Q: What is the target, and where does the binder sit on it?

A: It is a bacterial YgiT-type zinc finger domain-containing protein. The site takes in its N-terminal loop, neighbouring strands and a loop leading into a helix. Nothing here has been measured: every structure and outcome is a computed prediction.

Q: The target sequence is: MKCIVCNHGHTQPGTMTATLERADTTIVVKEVPADVCDNCGEEYLSQAISAQLLKQAEEAVKAGIQVDVRKYKSAA

The starting design, a 93-residue minibinder, is: SDLEEKFSRLIKRLKENPSEEVIQEVAKEFAEIVEGEENVKELVEGFVKAVKDGDEDLLEELKESLIKKPIDNKLIWAFLQVLFKIAFKYLKN

Co-folded model of the target and the binder:
Amino acid sequence: MKCIVCNHGHTQPGTMTATLERADTTIVVKEVPADVCDNCGEEYLSQAISAQLLKQAEEAVKAGIQVDVRKYKSAA
Amino acid sequence: SDLEEKFSRLIKRLKENPSEEVIQEVAKEFAEIVEGEENVKELVEGFVKAVKDGDEDLLEELKESLIKKPIDNKLIWAFLQVLFKIAFKYLKN
């Protein structure tokens, strides 16, 4: 996909690190699959992966986690 | 595509001036461009209100609602991700 942020590069399969804050909980999720612009580095997450990250943040809150660093894990 | 070009111009305006007024204007123009997507119209109305009121909790609720609703067009989804990122940055500053 042509990058809509820089209007020059194209997105390529890659990874990113997401930081999600919810209440007193912060999780840092490493190696999240993303499409990354090969010119400006803008990171685009799929809707499915965004939903999985939201679920992990919600679960971390319920578990009473204050801070955690983890790697992304596919649900399937 | 024509849609890619339109979205790129909107994002350029946001990057040049990420003010409350420009964020609201861009969101409204985006809604006109994607008029056939009913879920987006309600989302944009809430988005504009959240930005106007400085309501970060509402903005977060809208983002979560968006994540849970299917959007068939990857480009529309990409634009919304950028729009929300800029709006959150504005409200947190």
């Amino acid at each position: 996909m042509k990058c809509i942020v820089c209007n020059h590069g194209h997105t390529q399969p890659g990874t990113m690190t997401a930081t999600l804050e919810r209440a007193d909980t912060t999780i840092v999720v490493k190696e999240v699959p993303a499409d990354v612009c090969d010119n400006c580095g803008e990171e685009y997450l799929s809707q499915a992966i965004s939903a999985q990250l939201l679920k992990q943040a919600e679960e971390a809150v319920k578990a009473g986690i204050q801070v955690d660093v983890r790697k992304y894990k596919s649900a399937a | 595509s024509d849609l890619e070009e339109k979205f790129s111009r909107l994002i350029k305006r946001l990057k040049e001036n990420p003010s409350e007024e420009v964020i609201q204007e861009v969101a409204k123009e985006f809604a006109e461009i994607v008029e056939g997507e009913e879920n987006v119209k309600e989302l944009v109305e809430g988005f504009v209100k959240a930005v106007k009121d400085g309501d970060e909790d509402l903005l977060e609720e809208l983002k979560e609602s968006l994540i849970k609703k299917p959007i068939d067009n990857k480009l529309i989804w990409a634009f919304l991700q950028v729009l929300f990122k800029i709006a959150f940055k504005y409200l947190k500053n």

How do they meet?

A: The binder's first helix lies against the target's Ile4, Val5 and Asn7. Its fourth helix and the following loop meet the target's helix around Gln47, and its fifth helix runs past the target's Ile4, Val5, Glu42, Tyr44 and Leu45.

Q: What does F79K, in the fifth helix, do?

A: Predicted binding is reduced. The binder's Phe79 rests against the target's Ile4, and lysine still reaches it, but probably makes a poorer partner by bringing a charge to a nonpolar spot. The binder's Ile11 also loses touch with Ile4, and its Lys15 loses a hydrogen bond to the backbone of the target's Val5. Phe79 stays.

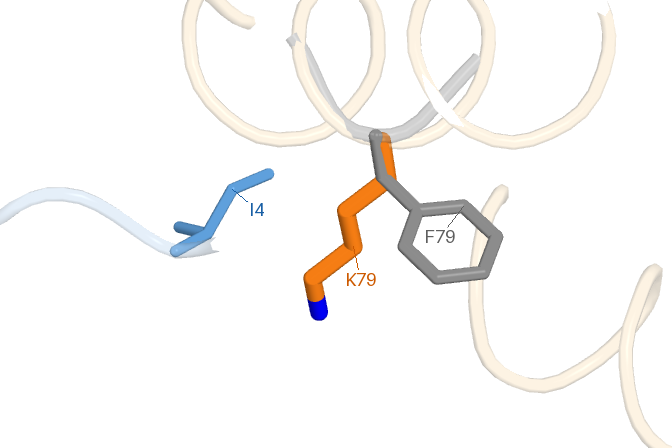
F79K beside the target's Ile4, with the old side chain in gray, the new one in orange and target residues in blue. In every panel, a dashed line is a polar contact in that particular model; the text counts only contacts that most of the models share.

Q: And K69Q/W77N?

A: Predicted binding is essentially unchanged. In the binder's loop, Lys69 makes a backbone hydrogen bond to the target's Gln47. In the fifth helix, Trp77 bonds to the backbone of the target's Leu45 and covers Ser46, Gln47 and Ser50. Neither replacement holds a lasting contact, although the binder's Pro70 now meets Gln47. The contacts do not explain why so much loss costs so little. Neither change is kept.

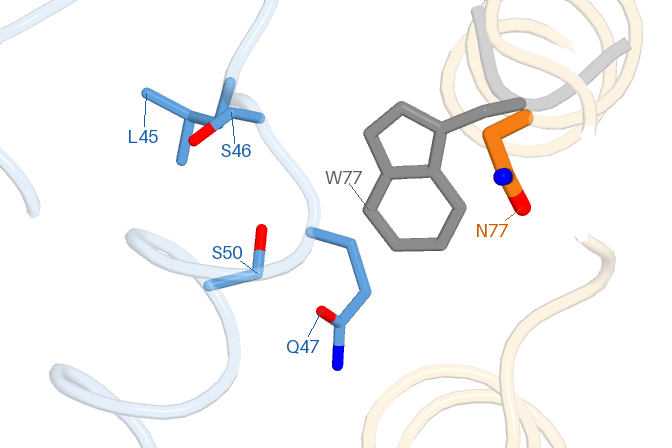
W77N with the target's Leu45, Ser46, Gln47 and Ser50.

Q: How does A78Y/Q81L fare, both in the fifth helix?

A: It comes out about level with the starting design. Tyrosine keeps alanine's contact with the target's Tyr44, reaches Met1 and hydrogen-bonds to Asp35, which also gains a salt bridge from the binder's Lys74. Leucine cannot make the hydrogen bond that the binder's Gln81 makes to the backbone of the target's Leu45. Gains and losses may cancel, and the pair is set aside.

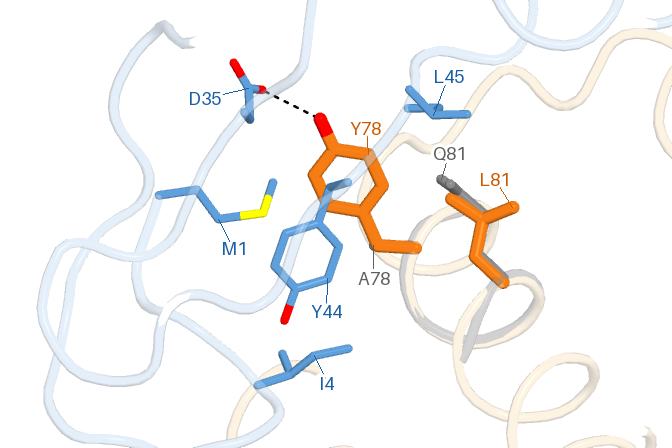
A78Y/Q81L among the target's Met1, Ile4, Asp35, Tyr44 and Leu45.

Q: What about E4M, in the first helix?

A: This mutant is superior by the score. The binder's Glu4 only grazes the target's N-terminus, whereas methionine settles against Lys2, Cys3 and Ile4. A flexible, nonpolar chain probably suits that surface better than a carboxylate, which is costly to take out of water. Although the binder's Lys15 loses its hydrogen bond to the target's Val5, this becomes the best design so far.

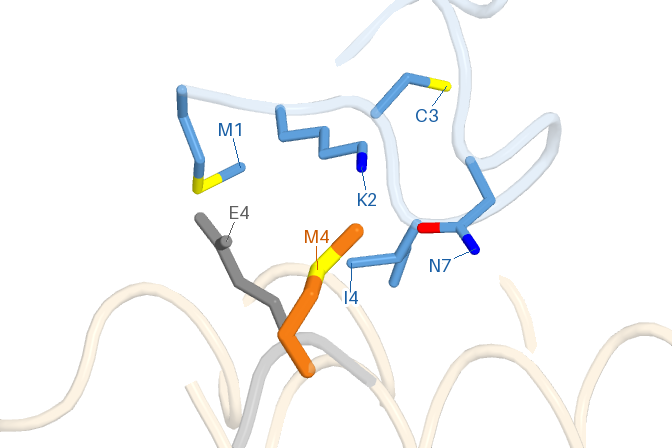
E4M alongside the target's Met1, Lys2, Cys3, Ile4 and Asn7.

Q: What happens when L66A/L75Y is added to that?

A: Predicted binding is improved. Position 66, in the fourth helix, bonds to the target's Gln47 through its backbone, so alanine preserves the link. In the fifth helix, Leu75 touches only the target's Met1, while tyrosine spans Met1 and Ile4, and the binder's Lys74 and Ala78 join in against Met1. Meanwhile the binder's Lys68 leaves the target's Leu54 and Glu58, and its Ile71 loses a backbone bond to Gln47. Broader coverage of the N-terminus is a plausible cause, but the changes come together and neither can take sole credit. The best design so far now carries E4M/L66A/L75Y.

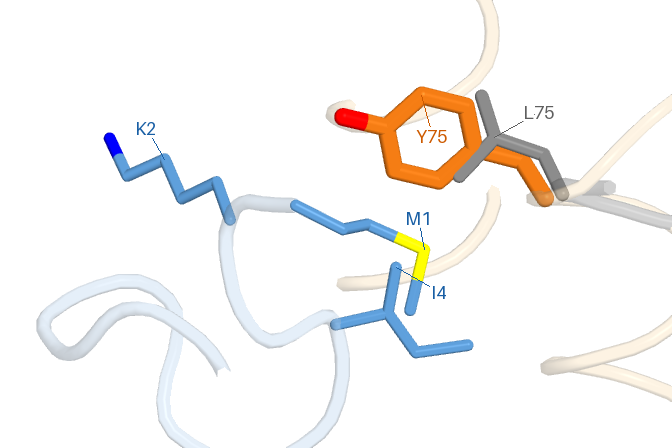
L75Y next to the target's Met1, Lys2 and Ile4.

Q: How does I67V/Y75K compare with it?

A: It is inferior by the score. In the fourth helix, valine retains isoleucine's backbone bond to the target's Gln47 and its contacts with Ser50 and Ala51. Lysine at 75, however, gives up the ring's hold on the target's Met1 and Ile4, and the binder's Lys74 comes off Met1 too. That is the likelier cause, though the smaller valine may contribute. Both changes are dropped.

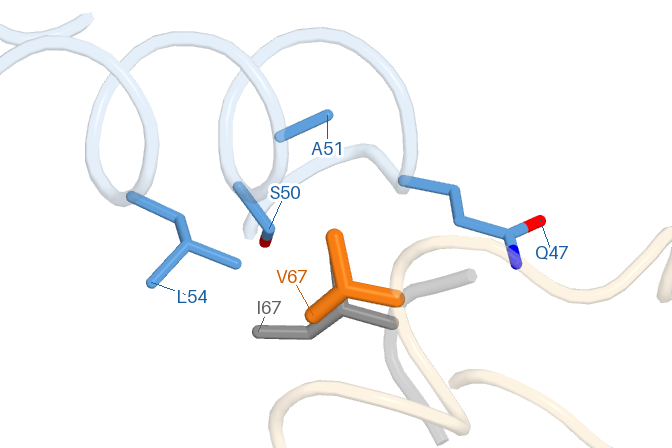
I67V facing the target's Gln47, Ser50, Ala51 and Leu54.

Q: What comes of E5N/D53N?

A: There is no clear shift in predicted binding. The binder's Glu5 and Asp53, in the first and third helices, do not engage the target, and the new Asn5 merely brushes the target's Asn7. These charges seem to matter little to the interface, and the original residues remain.

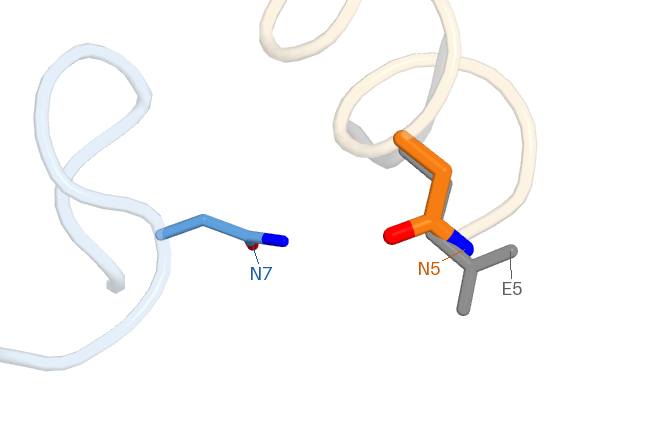
E5N near the target's Asn7.

Q: And Q81I by itself?

A: Predicted binding is greatly reduced. The binder's Gln81 hydrogen-bonds to the backbone of the target's Leu45; isoleucine has no polar group to offer and hardly reaches that residue. The binder's Ala78 also parts from the target's Met1. The lost bond probably matters, and isoleucine's branching close to the backbone may fit poorly here. Leucine was tolerated alongside A78Y, so the bond is not indispensable in every setting. Gln81 is retained.

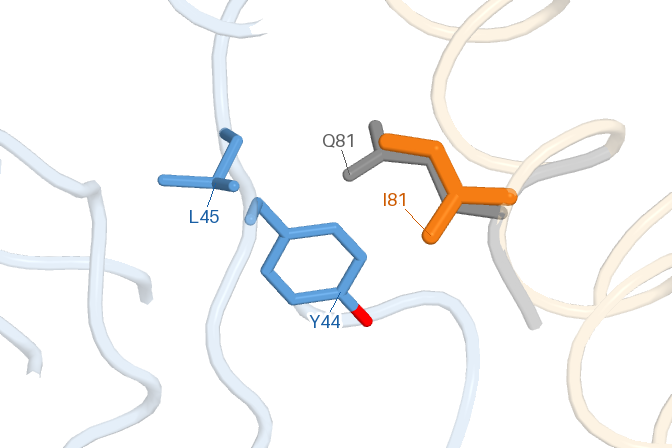
Q81I beside the target's Tyr44 and Leu45.

Q: What does Y75T do?

A: The mutant is inferior by the score. Threonine only skims the target's Met1 and Ile4, which tyrosine covers, and the binder's Lys74 and Ala78 both lose Met1. As a lone change, this supports a role for the large ring in holding that patch together, so Tyr75 stays.

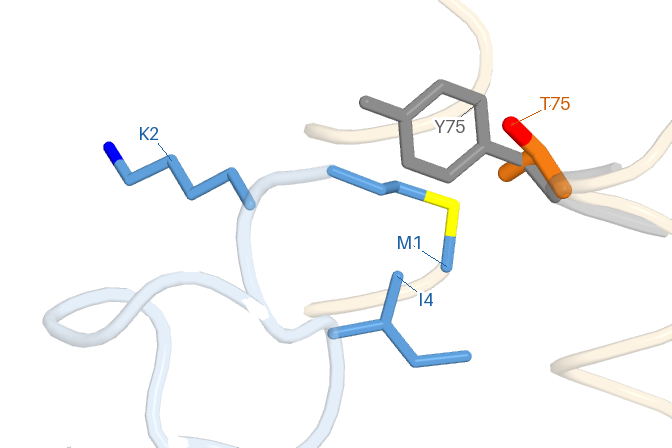
Y75T with the target's Met1, Lys2 and Ile4.

Q: How about E64R/Q81N?

A: The pair reduces predicted binding. The binder's Glu64, in the fourth helix, forms a salt bridge with the target's Arg22. Arginine keeps the neighbouring contact with Leu54 but sets positive charge against positive charge. Asparagine at 81 is shorter than glutamine and no longer bonds to the target's Leu45. Either could account for the decline, and neither is carried forward.

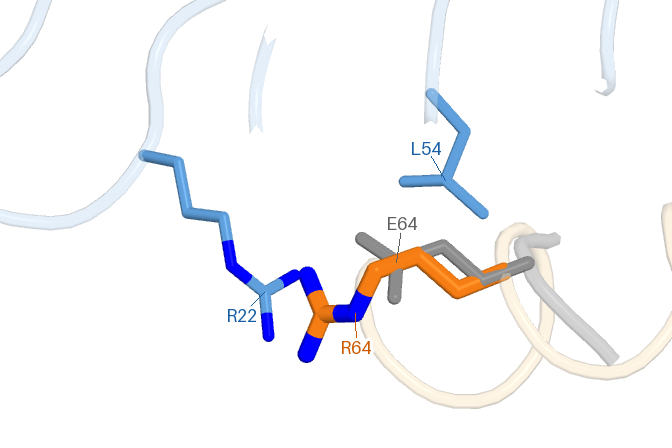
E64R opposite the target's Arg22 and Leu54.

Q: What is the result for I11R/I71M?

A: It is far inferior by the score. In the first helix, Ile11 lies against the target's Ile4 and Val5. Arginine keeps only Val5, and the binder's Lys15 and Val82 both lose that residue. In the loop, Met71 gains a backbone bond to the target's Gln47, which Ile71 scarcely reaches. A charge disrupting the hydrophobic cluster seems the more likely problem, though it is not isolated. Both isoleucines stay.

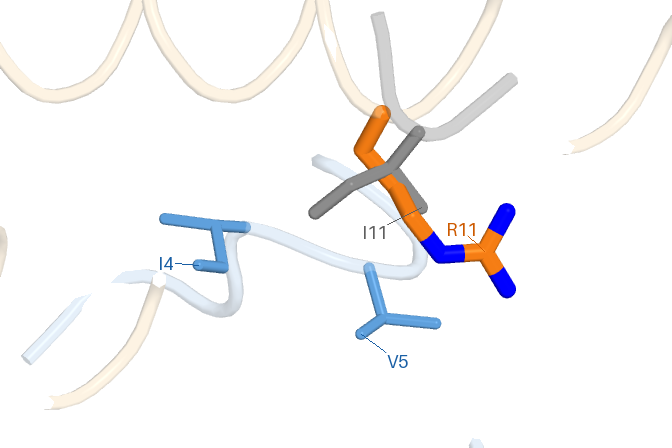
I11R against the target's Ile4 and Val5.

Q: And A78L/F79Y, side by side in the fifth helix?

A: Predicted binding is sharply reduced. Leucine touches the target's Met1 and Tyr44 as alanine does, and Tyr79 is as marginal to the target's Ile4 as Phe79 is in this design. The main losses are nearby: the binder's Tyr75 comes off Met1 and Ile4, and its Lys74 off Met1. The new side chains may displace their neighbours, but bulk at 78 is not a full explanation, since tyrosine was tolerated there in an earlier pair. The mutant is discarded.

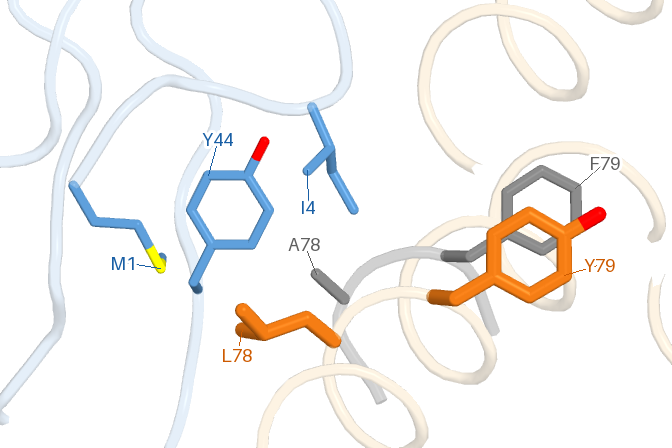
A78L/F79Y with the target's Met1, Ile4 and Tyr44.

Q: What about D2V?

A: Predicted binding is about the same. At the start of the binder's first helix, neither aspartate nor valine engages the target, so the added nonpolar surface has no partner there. Asp2 remains.

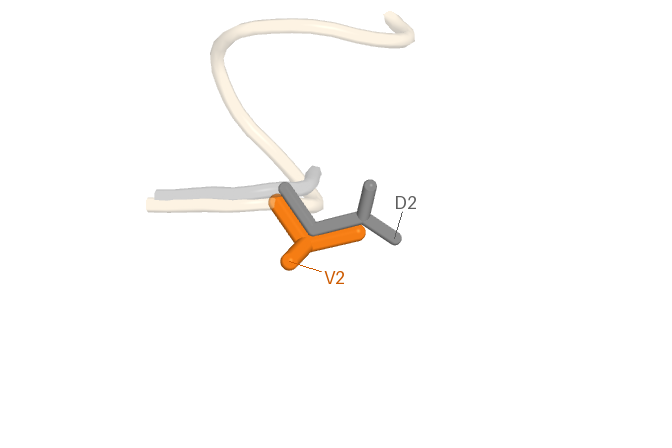
D2V, with no target residue close enough to be drawn.

Q: How does W77H/Q81L turn out?

A: By the score, it is much inferior. Histidine preserves tryptophan's bond to the backbone of the target's Leu45 and adds hydrogen bonds to Gln47 and Ser50. Leucine at 81 forfeits glutamine's bond to Leu45, while the binder's Ser8 and Ala66 lose their bonds to the target's Ile4 and Gln47. The result resembles Q81I, which points toward position 81, but the smaller ring at 77 may share the blame. Neither change is adopted.

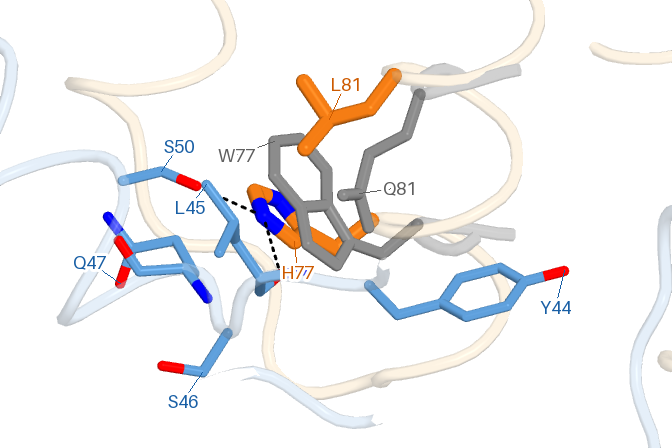
W77H/Q81L along the target's Tyr44, Leu45, Ser46, Gln47 and Ser50.

Q: What about S8N/K15R, in the first helix?

A: These leave predicted binding virtually unchanged. Like serine, asparagine hydrogen-bonds to the backbone of the target's Ile4 and touches Asn7. Like lysine, arginine leans on the target's Val5. Similar chemistry appears to do the same job, and the best design so far keeps Ser8 and Lys15.

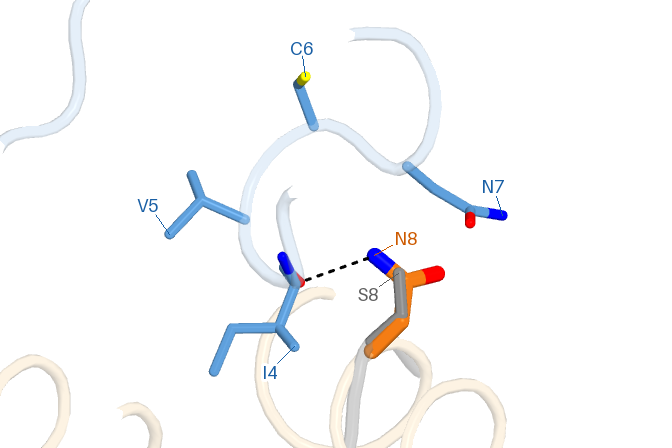
S8N beside the target's Ile4, Val5, Cys6 and Asn7.

Q: And I11F/K15F, on the same helix?

A: A large reduction in predicted binding follows. Phe11 touches the target's Ile4 and Val5, and Phe15 touches Val5, just as the old residues do, so the contacts do not explain it. The rigid rings may fit awkwardly or disturb the binder's own packing. They are not kept.

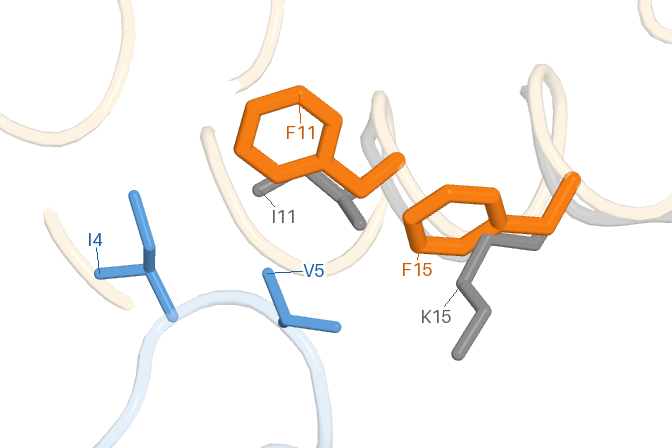
I11F/K15F over the target's Ile4 and Val5.

Q: What does I67M/A78G do?

A: This mutant is markedly inferior by the score. Methionine keeps isoleucine's contacts with the target's Ser50 and Ala51 and extends to Leu54, but the backbone bond from position 67 to Gln47 disappears, while the binder's Ile71 gains one. Glycine at 78 loses the target's Met1, hardly meets Tyr44 and tends to destabilize helices. Both changes could contribute, and both are left out.

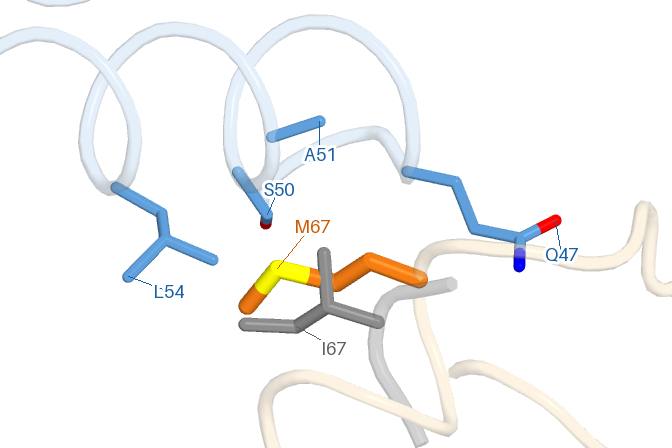
I67M with the target's Gln47, Ser50, Ala51 and Leu54.

Q: Which design is best overall?

A: The one carrying E4M/L66A/L75Y, which is superior to the start by the score and has a confidently predicted interface. Its sequence is: SDLMEKFSRLIKRLKENPSEEVIQEVAKEFAEIVEGEENVKELVEGFVKAVKDGDEDLLEELKESAIKKPIDNKYIWAFLQVLFKIAFKYLKN

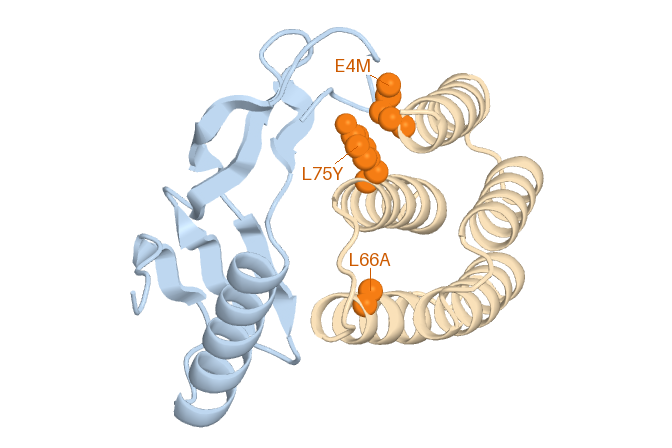
The final complex, with the target in pale blue, the binder in pale orange and side chains that differ from the start as orange spheres.

Q: What does this target want from a binder?

A: The predictions favor nonpolar coverage of the target's N-terminal stretch, from Met1 to Val5. On the binder, that means methionine rather than glutamate at 4 and a broad ring such as tyrosine at 75, supported by Ile11, Ala78, Phe79 and Val82.

They also favor keeping the binder's Gln81, which is long and polar enough to reach the backbone of the target's Leu45. Trp77 bonds there too, though it seems more dispensable. The target's Gln47 is held by the binder's backbone at 66, 67 and 69, with Ile67 covering the adjacent helix. The binder's Glu64 and Lys85 supply opposite charges for the target's Arg22 and Glu42, and a small polar residue suits position 8.

On the evidence of single changes, avoid lysine at 79, threonine at 75 and isoleucine at 81. Paired changes suggest, less firmly, avoiding positive charge at 11, 64 or 75, aromatic rings at both 11 and 15, leucine at 78 with tyrosine at 79, and glycine at 78 with methionine at 67.